The target is a DUF3467 domain-containing protein from Planctomycetota.

Target sequence: MTDANAADSSAQRPQQQQQQQRMSIRIDESHMATAYANTIRTTTTLDEVVLDFGLNMPTSAEGEPPTAVFTVGARVVLNWSGAKRLAASLARVVQAHEAQHGEIPV

Starting binder sequence: GVRDMTIPELEKMLGFIAHDIGEFKRVLASSKDPELRRQLKRPIRYFQKHYRIFFAAYKEKVAE

Here is the predicted structure of the unmutated complex.
Amino acid sequence: MTDANAADSSAQRPQQQQQQQRMSIRIDESHMATAYANTIRTTTTLDEVVLDFGLNMPTSAEGEPPTAVFTVGARVVLNWSGAKRLAASLARVVQAHEAQHGEIPV
Amino acid sequence: GVRDMTIPELEKMLGFIAHDIGEFKRVLASSKDPELRRQLKRPIRYFQKHYRIFFAAYKEKVAE
């Protein structure tokens, strides 16, 4: 719901603090799929950001150069506002992790 | 194929494979999610198989 949203940006004079009405959110995982990934391919259109999550799988097929095949385990498509919120969320959790456990090598 | 790779190329491939096996095993050891654990079994076996293939080629080239 909008009340769990970003803080009211209108930044007007403080009014009496009103607790915005909060929705009760239940997590329903009965249709969830799980995919482990350590590689992400990002592609975009004017309206969407496409995230392909997967693994680079080594290959040794005869007659071909050794290469890796990027095997996609899941695709998630976000609109741009969703992608923006995801980027902010990931930055916050990574920063918190590094503050507690040290810099993550990349 | 694999026999045509240089020693530096083989070292890169072995490093890539070993790194990912380590990551898969760490997740497997720490996760209690049955689906995630199930998904990692095949990649671990696949990567281990390929590690042996590239390592055999590496040993042959170093011995030349």
């Amino acid at each position: 719901m909008t009340d769990a949203n970003a803080a009211d940006s209108s930044a007007q004079r403080p009014q009496q603090q009103q607790q915005q009405q909060r929705m009760s959110i239940r997590i329903d995982e009965s249709h969830m799929a799980t995919a482990y990934a350590n590689t992400i391919r990002t592609t975009t259109t004017l309206d969407e950001v496409v995230l392909d999550f997967g693994l680079n799988m080594p290959t040794s097929a005869e007659g071909e150069p050794p290469t890796a095949v990027f095997t996609v385990g899941a695709r998630v498509v976000l609109n741009w506002s969703g992608a923006k919120r995801l980027a902010a969320s990931l930055a916050r959790v990574v920063q918190a992790h590094e503050a507690q456990h040290g810099e993550i090598p990349v | 194929g694999v026999r045509d790779m240089t020693i530096p190329e083989l070292e890169k491939m072995l490093g890539f494979i070993a790194h990912d096996i380590g990551e898969f095993k760490r997740v497997l050891a720490s996760s209690k999610d049955p689906e995630l654990r199930r998904q990692l079994k095949r990649p671990i076996r696949y990567f281990q198989k390929h590690y042996r293939i590239f390592f055999a080629a590496y040993k042959e080239k170093v011995a030349e």

All structures and outcomes described here are model predictions, and none has been checked by experiment.

## Round 1: G1S/M13R/H50V

In the starting binder, His50 in helix 2 packed against the target's Pro58 and Thr59. Met13 in helix 1 only grazed Pro58, and the N-terminal Gly1 brushed target Glu64 and Pro66.

With G1S/M13R/H50V, computed binding went down. Val50 kept Pro58 but lost Thr59, Arg13 just reached Thr59, and Ser1 made no lasting contact. The binder's Val2 and Phe16 also lost their packing. Valine may be too short to cover both of histidine's partners.

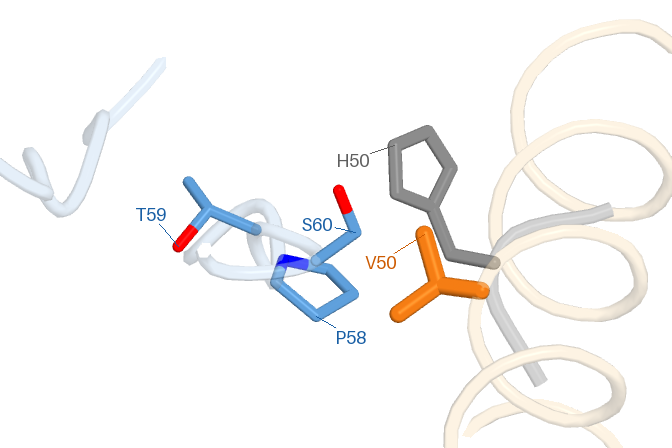
H50V beside target Pro58, Thr59 and Ser60, with the old side chain gray, the new one orange and target residues blue. The close-ups each come from a single predicted structure, whose polar contacts are dashed; the text follows the consensus of the predictions, so the two can differ.

## Round 2: G1Y/V27D/E35D/F47M

The binder's Val27 rested on target Tyr36, and Phe47 on Met57 and Pro58. Gly1 and Glu35 were peripheral, the latter skimming target Thr34.

G1Y/V27D/E35D/F47M was predicted to diminish binding sharply, leaving no reliable pose from which to read contacts. A charged aspartate plausibly suits the Tyr36 ring less well than valine, though any of the substitutions could have contributed.

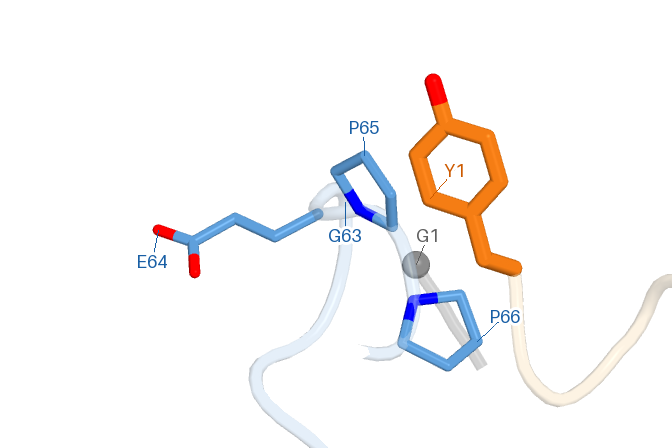
G1Y near target Gly63, Glu64, Pro65 and Pro66.

## Round 3: G1L/E23V/Q39H/Y46I

Two of these binder residues hydrogen-bonded to the target backbone: Gln39 at Thr34 and Tyr36, and Tyr46 at Pro58. Tyr46 also packed on Met57 and Pro58, while Gly1 and Glu23 made only glancing contacts.

The modelled interface deteriorated severely, and the binder could not be placed with confidence. Isoleucine has no side-chain hydrogen-bonding group, and a rigid histidine ring may not reach where glutamine's amide did.

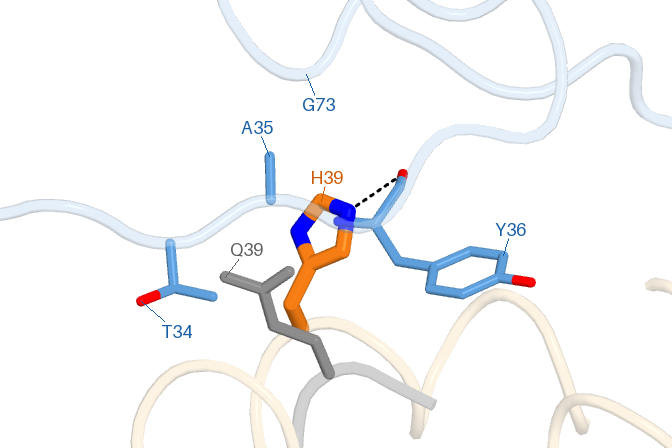
Q39H with target Thr34, Ala35, Tyr36 and Gly73.

## Round 4: M5Y/D20L/Y46W/H50I

The binder's Met5 lay against target Pro66, and Asp20 hydrogen-bonded to Asn38. Tyr46 and His50 flanked target Pro58.

Computed binding fell steeply, with no dependable pose. Leucine cannot replace aspartate's hydrogen bond, and reshaping both Tyr46 and His50 may have spoiled the fit around Pro58. The starting binder remained the best design so far.

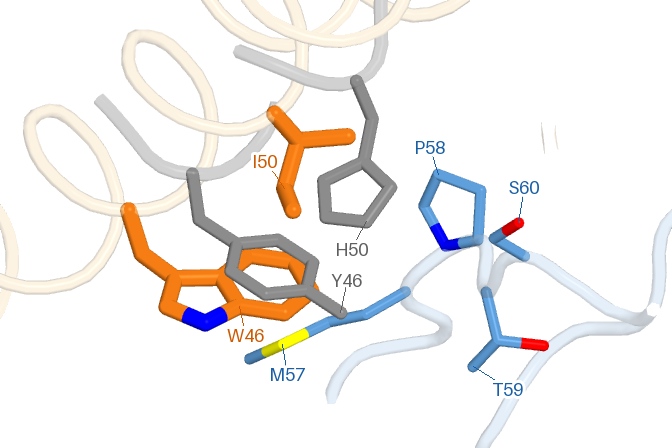
Y46W and H50I alongside target Met57, Pro58, Thr59 and Ser60.

## Round 5: D20N/P43Y/E64Q

Pro43, within the binder's helix 2, packed only on target Leu55. Asp20 held the hydrogen bond to target Asn38, and the binder's C-terminal Glu64 had no steady partner.

D20N/P43Y/E64Q was predicted to boost binding greatly. Tyr43 spanned target Tyr36, Leu55 and Met57, Asn20 preserved the bond to Asn38, and Gln64 stayed free, although the binder's Phe16 lost its packing on Pro58. The larger ring probably filled space that proline left open, and removing a mid-helix proline may also have steadied the helix. No substitution was tested alone, so the credit is shared. All three were carried forward in the new best design so far.

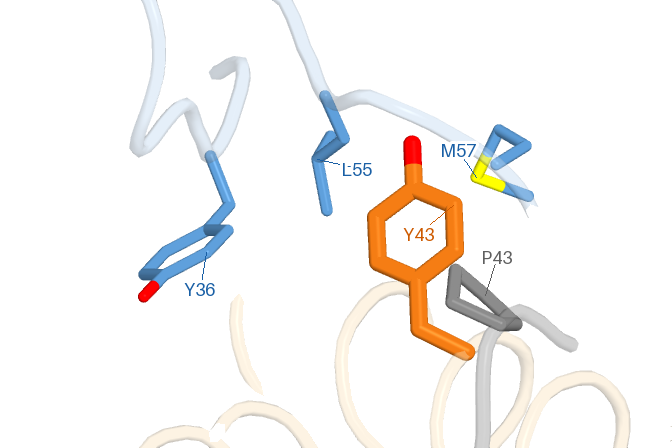
P43Y with target Tyr36, Leu55 and Met57.

## Round 6: M13L/F16L/N20L/F54Y

In the updated binder, Phe16 packed on target Asn56 and Asn20 bonded to Asn38. Met13 lightly touched target Pro58 and Thr67, and Phe54 skimmed Pro58 and Thr59.

These substitutions sent computed binding far down and left the pose uncertain. As in round 4, leucine at position 20 removed a polar partner for Asn38, a possible cause common to both results.

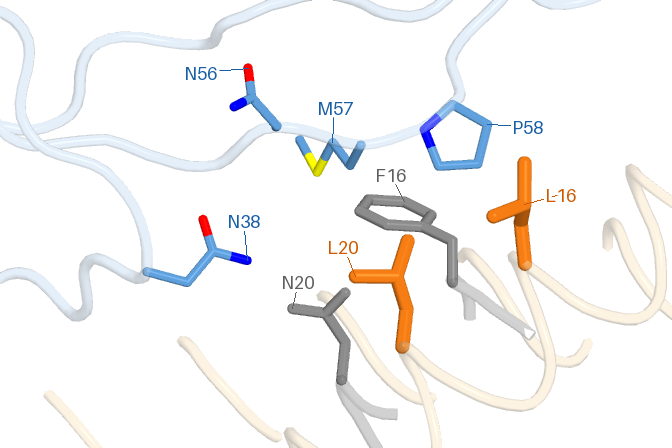
N20L and F16L near target Asn38, Asn56, Met57 and Pro58.

## Round 7: L40K/Y46R/I53V

The binder's Leu40 packed against target Tyr36, Tyr46 gripped Met57 and Pro58, and Ile53 barely reached Ser60.

A large deterioration of the modelled interface followed, and no trustworthy pose emerged. Lysine and arginine brought flexible, charged chains to two largely nonpolar contact sites, which probably mattered more than trimming Ile53.

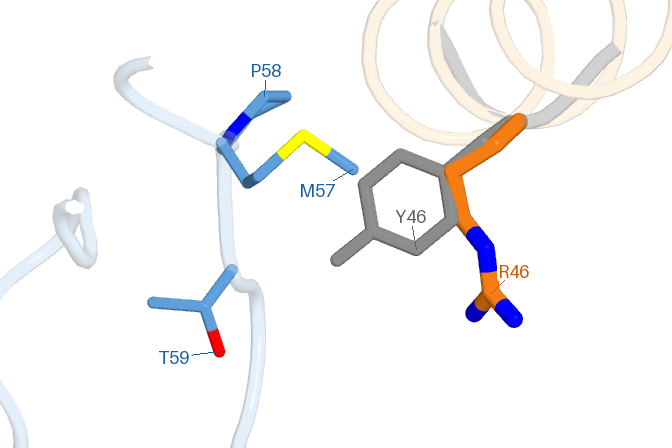
Y46R, with the variant overlaid on the earlier design's pose, beside target Met57, Pro58 and Thr59.

## Round 8: M13I/I17M/Q39R

Ile17 of the binder sat on target Pro58, with Met13 at the edge of that contact. Gln39 bridged the backbone of target Thr34 and Tyr36.

M13I/I17M/Q39R was predicted to diminish binding substantially. Met17 still packed on Pro58, but Ile13 had no steady contact, and Arg39 bonded only to Thr34. Glutamine's amide both donates and accepts hydrogen bonds, whereas arginine's side chain only donates, which could explain the missing bond to Tyr36.

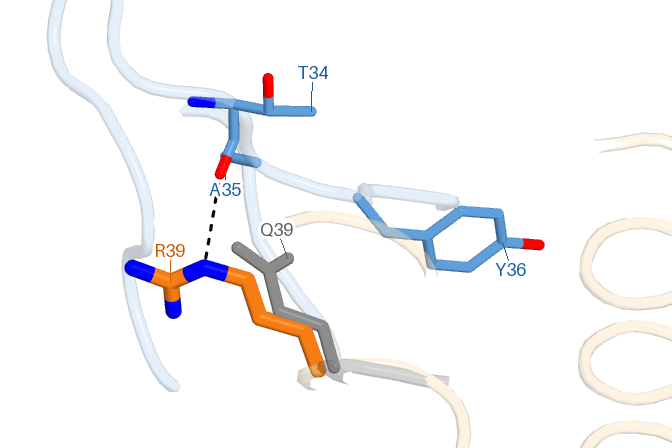
Q39R facing target Thr34, Ala35 and Tyr36.

## Round 9: L36T/L40Y/F47W/F54L

The binder's Leu36 and Leu40 both leaned on target Tyr36, and Leu36 also met Thr34. Phe47 covered target Met57 and Pro58, with Phe54 lightly touching Pro58 and Thr59.

Computed binding dropped heavily, and the model found no convincing placement. Threonine offers less nonpolar surface than leucine, while the larger rings at positions 40 and 47 may have crowded sites that were already filled.

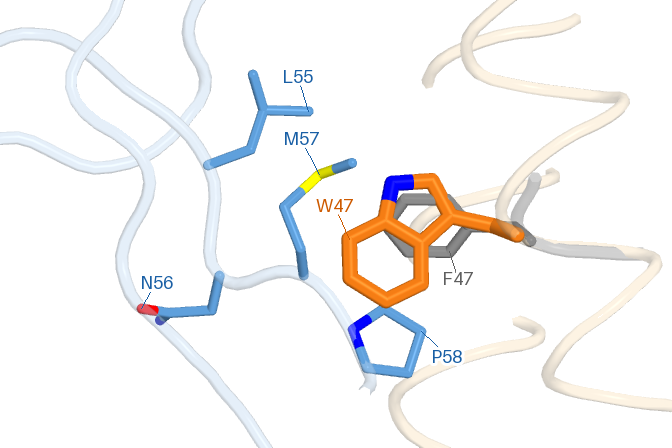
F47W, with the variant superimposed on the earlier design's pose, near target Leu55, Asn56, Met57 and Pro58.

## Round 10: M5L/I17W/L40W/Y46F

By now the binder's Met5 had no stable contact. Ile17 packed on target Pro58 and Leu40 on Tyr36, while Tyr46 combined packing with its bond to the Pro58 backbone.

The modelled interface deteriorated greatly, yielding no credible pose. Phenylalanine lacks tyrosine's hydrogen-bonding hydroxyl, but two bulky tryptophans in place of aliphatic side chains are an equally plausible cause.

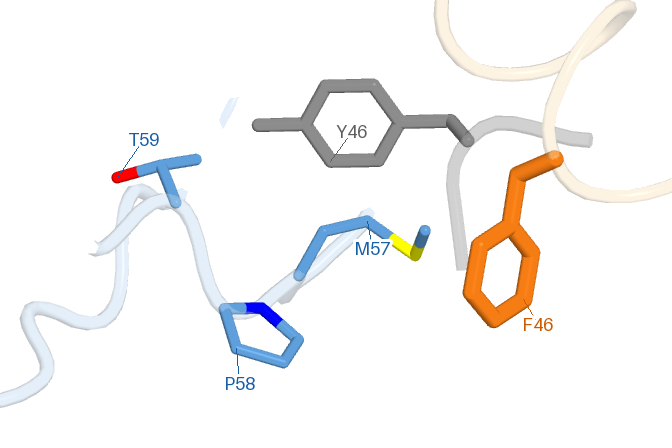
Y46F next to target Met57, Pro58 and Thr59.

## Round 11: D33T/E35D/Y46R/F47Y

Asp33, in the loop between the binder's helices, hydrogen-bonded to target Thr34, and Glu35 packed against that same residue. Tyr46 and Phe47 shared target Met57 and Pro58.

This set was predicted to diminish binding. Asp35 kept its packing and gained a bond to the Thr34 backbone, and Tyr47 added one to the Asn56 backbone. However, Thr33 only brushed Thr34, and Arg46 retained Met57 while losing both packing and bond at Pro58. The new hydrogen bonds apparently could not repay those losses.

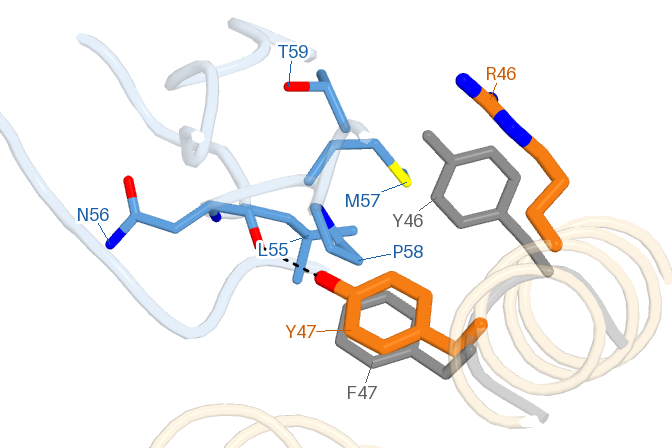
F47Y and Y46R along target Leu55, Asn56, Met57, Pro58 and Thr59.

## Round 12: F16Y/D33E/L40R/I53Y

On the binder, Phe16 met target Asn56, Asp33 bonded to Thr34, Leu40 packed on Tyr36, and Ile53 grazed Ser60.

Computed binding went down sharply, and the binder's position became uncertain. Every substitution enlarged a side chain, so crowding is possible, and arginine again put a charge where leucine had met Tyr36.

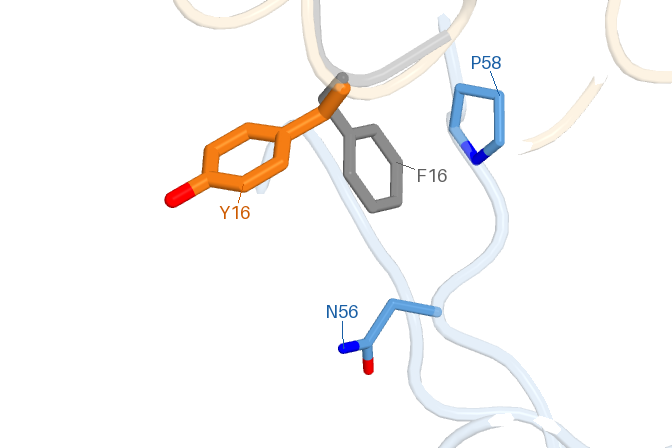
F16Y, with the variant laid over the earlier design's pose, near target Asn56 and Pro58.

## Round 13: G1L/E23R/L40N

Only Leu40 among these binder residues made a firm contact, with target Tyr36. Glu23 skimmed the same tyrosine, and Gly1 brushed target Gly63.

The modelled interface suffered a major deterioration, with no reliable pose. Asparagine is close to leucine in size but polar, suggesting that position 40 needs hydrophobicity as well as fit. The charge reversal at position 23 could also have contributed.

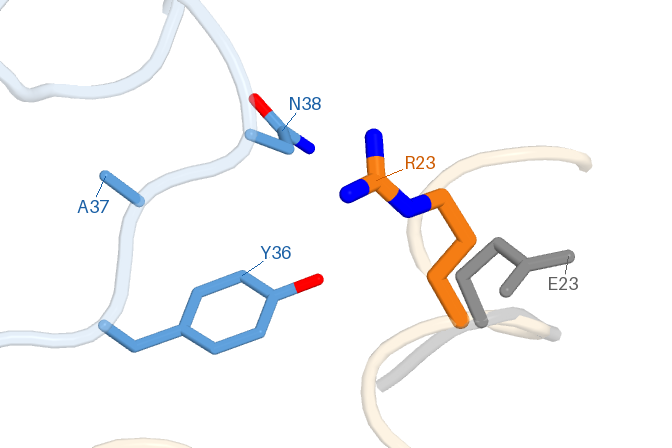
E23R, with the variant placed on the earlier design's pose, beside target Tyr36, Ala37 and Asn38.

## Round 14: F16R/E35N/Y43F

The binder's Tyr43 covered target Tyr36, Leu55 and Met57, while Phe16 packed on Asn56 and Glu35 on Thr34.

F16R/E35N/Y43F lowered computed binding. Phe43 kept all three partners, so that packing did not appear to need the hydroxyl. Arg16 lost steady contact and Asn35 barely met Thr34, making these the likelier sources of the decline.

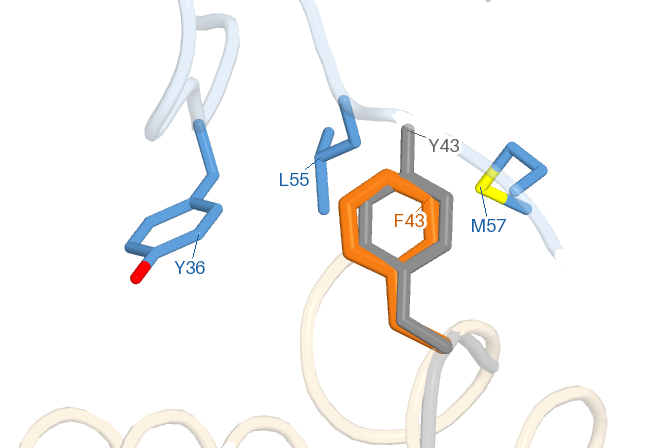
Y43F against target Tyr36, Leu55 and Met57.

## Round 15: G1D/F24Y/F47W

Two binder phenylalanines were involved: Phe24 on target Tyr36 and Leu55, and Phe47 on Met57 and Pro58. Gly1 lay lightly against target Gly63.

The prediction was for greatly diminished binding, without a well-defined pose. Although both positions stayed aromatic, an added hydroxyl or a larger ring may not fit where phenylalanine packs snugly. Tryptophan at position 47 had also accompanied the large drop in round 9.

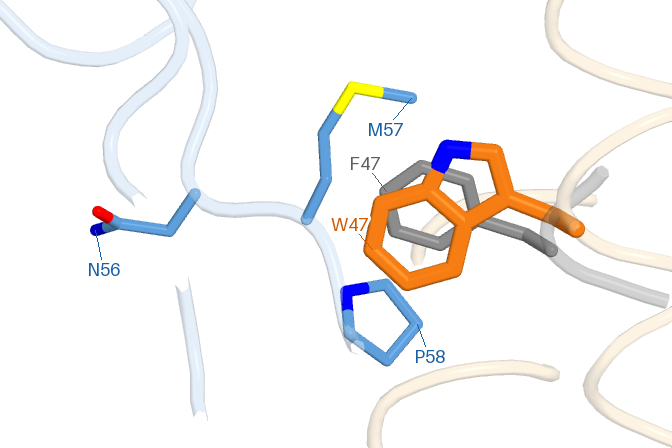
F47W with target Asn56, Met57 and Pro58.

## Round 16: M13Q/D33L/Y43M/H50Q

The binder's Asp33 bonded to target Thr34, Tyr43 spanned Tyr36, Leu55 and Met57, and His50 packed on Pro58 and Thr59. Met13 was marginal.

The modelled interface deteriorated markedly. Leu33 lost contact, Met43 held Leu55 and Met57 but not Tyr36, and Gln13 remained marginal. Gln50 kept Pro58 and traded Thr59 for a hydrogen bond to Ser60, while the binder's Phe54 picked up Thr59. Losing the loop's hydrogen bond and the ring at position 43 probably outweighed these gains.

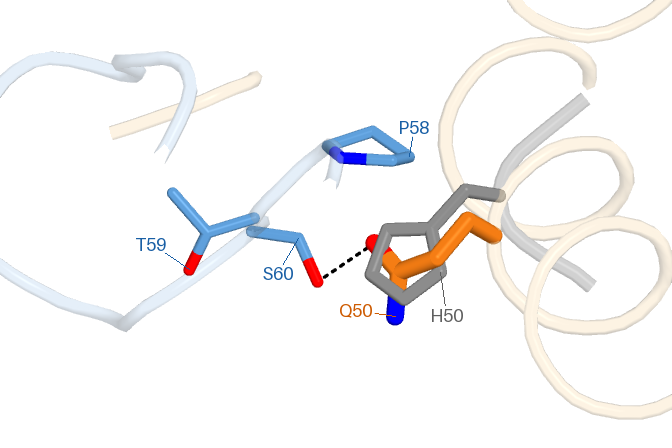
H50Q near target Pro58, Thr59 and Ser60.

## Round 17: E23Q/L40F/F47L

Leu40 and Glu23 of the binder touched target Tyr36, firmly and faintly respectively, and Phe47 packed on Met57 and Pro58.

Computed binding plunged, and no pose could be trusted. Exchanging leucine and phenylalanine between the two sites preserved overall hydrophobicity, so shape seems to matter too. The round 5 binder was still the best design so far.

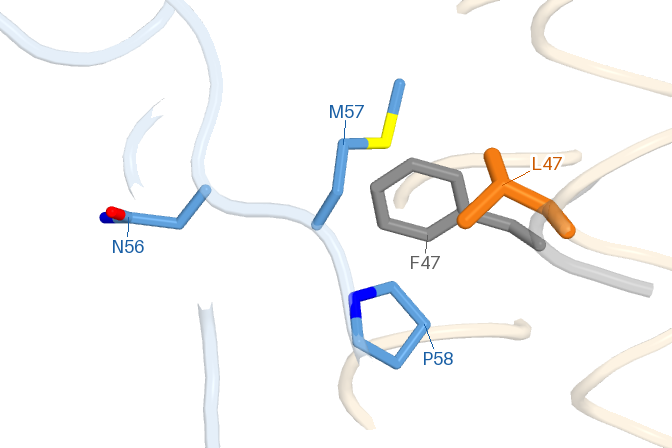
F47L beside target Asn56, Met57 and Pro58.

## Round 18: G1S/M5R/P8K/K59E

The binder's Gly1 only grazed target Gly63. Met5 and Pro8 in helix 1 and Lys59 in helix 2 had no steady target contacts.

G1S/M5R/P8K/K59E was predicted to boost binding, and all four substitutions were kept. None of the new side chains held a contact, so the effect was presumably indirect. Elsewhere, the binder's Glu9 gained packing on target Pro66, and Met13 on Pro58 and Pro66, while Val2 lost Ser60. The start of helix 1 may have settled differently, but the contacts do not show which substitution was responsible.

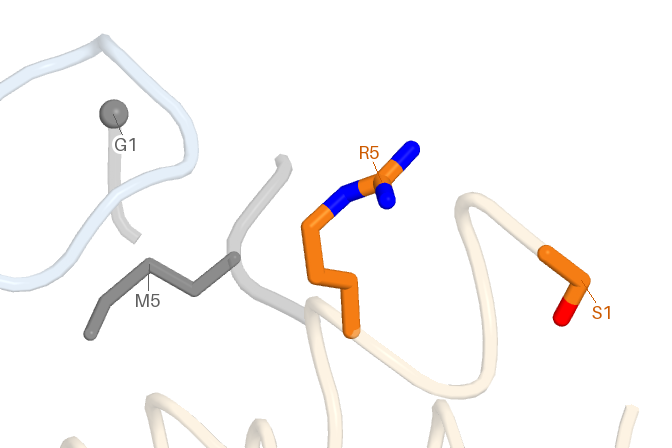
G1S and M5R, with the old binder overlaid on the new pose and no target residue close enough to be drawn.

## What the predictions favor

The round 18 binder was the best overall, carrying G1S/M5R/P8K/D20N/P43Y/K59E/E64Q. Its modelled interface was confident, and its computed binding was far above that of the starting design.

Final binder sequence: SVRDRTIKELEKMLGFIAHNIGEFKRVLASSKDPELRRQLKRYIRYFQKHYRIFFAAYEEKVAQ

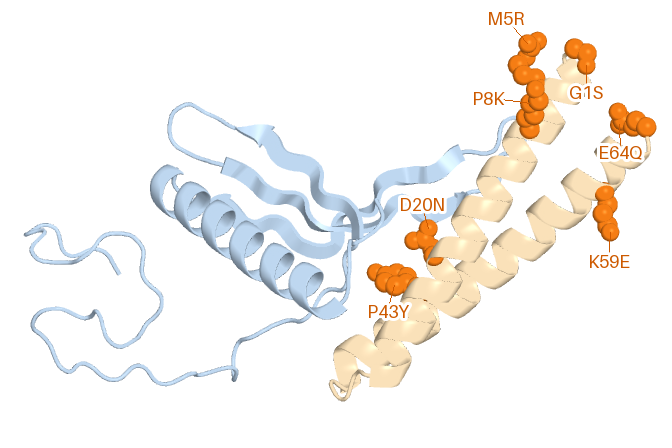
The whole final complex, with the target pale blue, the binder pale orange and side chains that differ from the start as orange spheres.

The predictions favor close nonpolar packing around target Tyr36 and the Leu55 to Pro58 strand. The binder's Phe24, Val27, Leu36 and Leu40 surround Tyr36, and an aromatic ring at position 43 links it to Leu55 and Met57. Ile17, Tyr46, Phe47 and His50 cover Pro58, and Phe16 rests on Asn56. Farther along, binder residues Glu9, Leu10, Met13 and Phe54 meet target Pro66.

The favored polar contacts are specific: binder Asn20 to target Asn38, Asp33 to Thr34, Gln39 to the backbone of Thr34 and Tyr36, and Tyr46 to the backbone of Pro58.

Because substitutions always came in groups, the cautions are inferences. The predictions argue against charged, polar or aromatic replacements for Leu40, tryptophan at position 47, leucine at position 20 and any tested replacement of Tyr46. Above all, they disfavor giving up established packing for an extra hydrogen bond.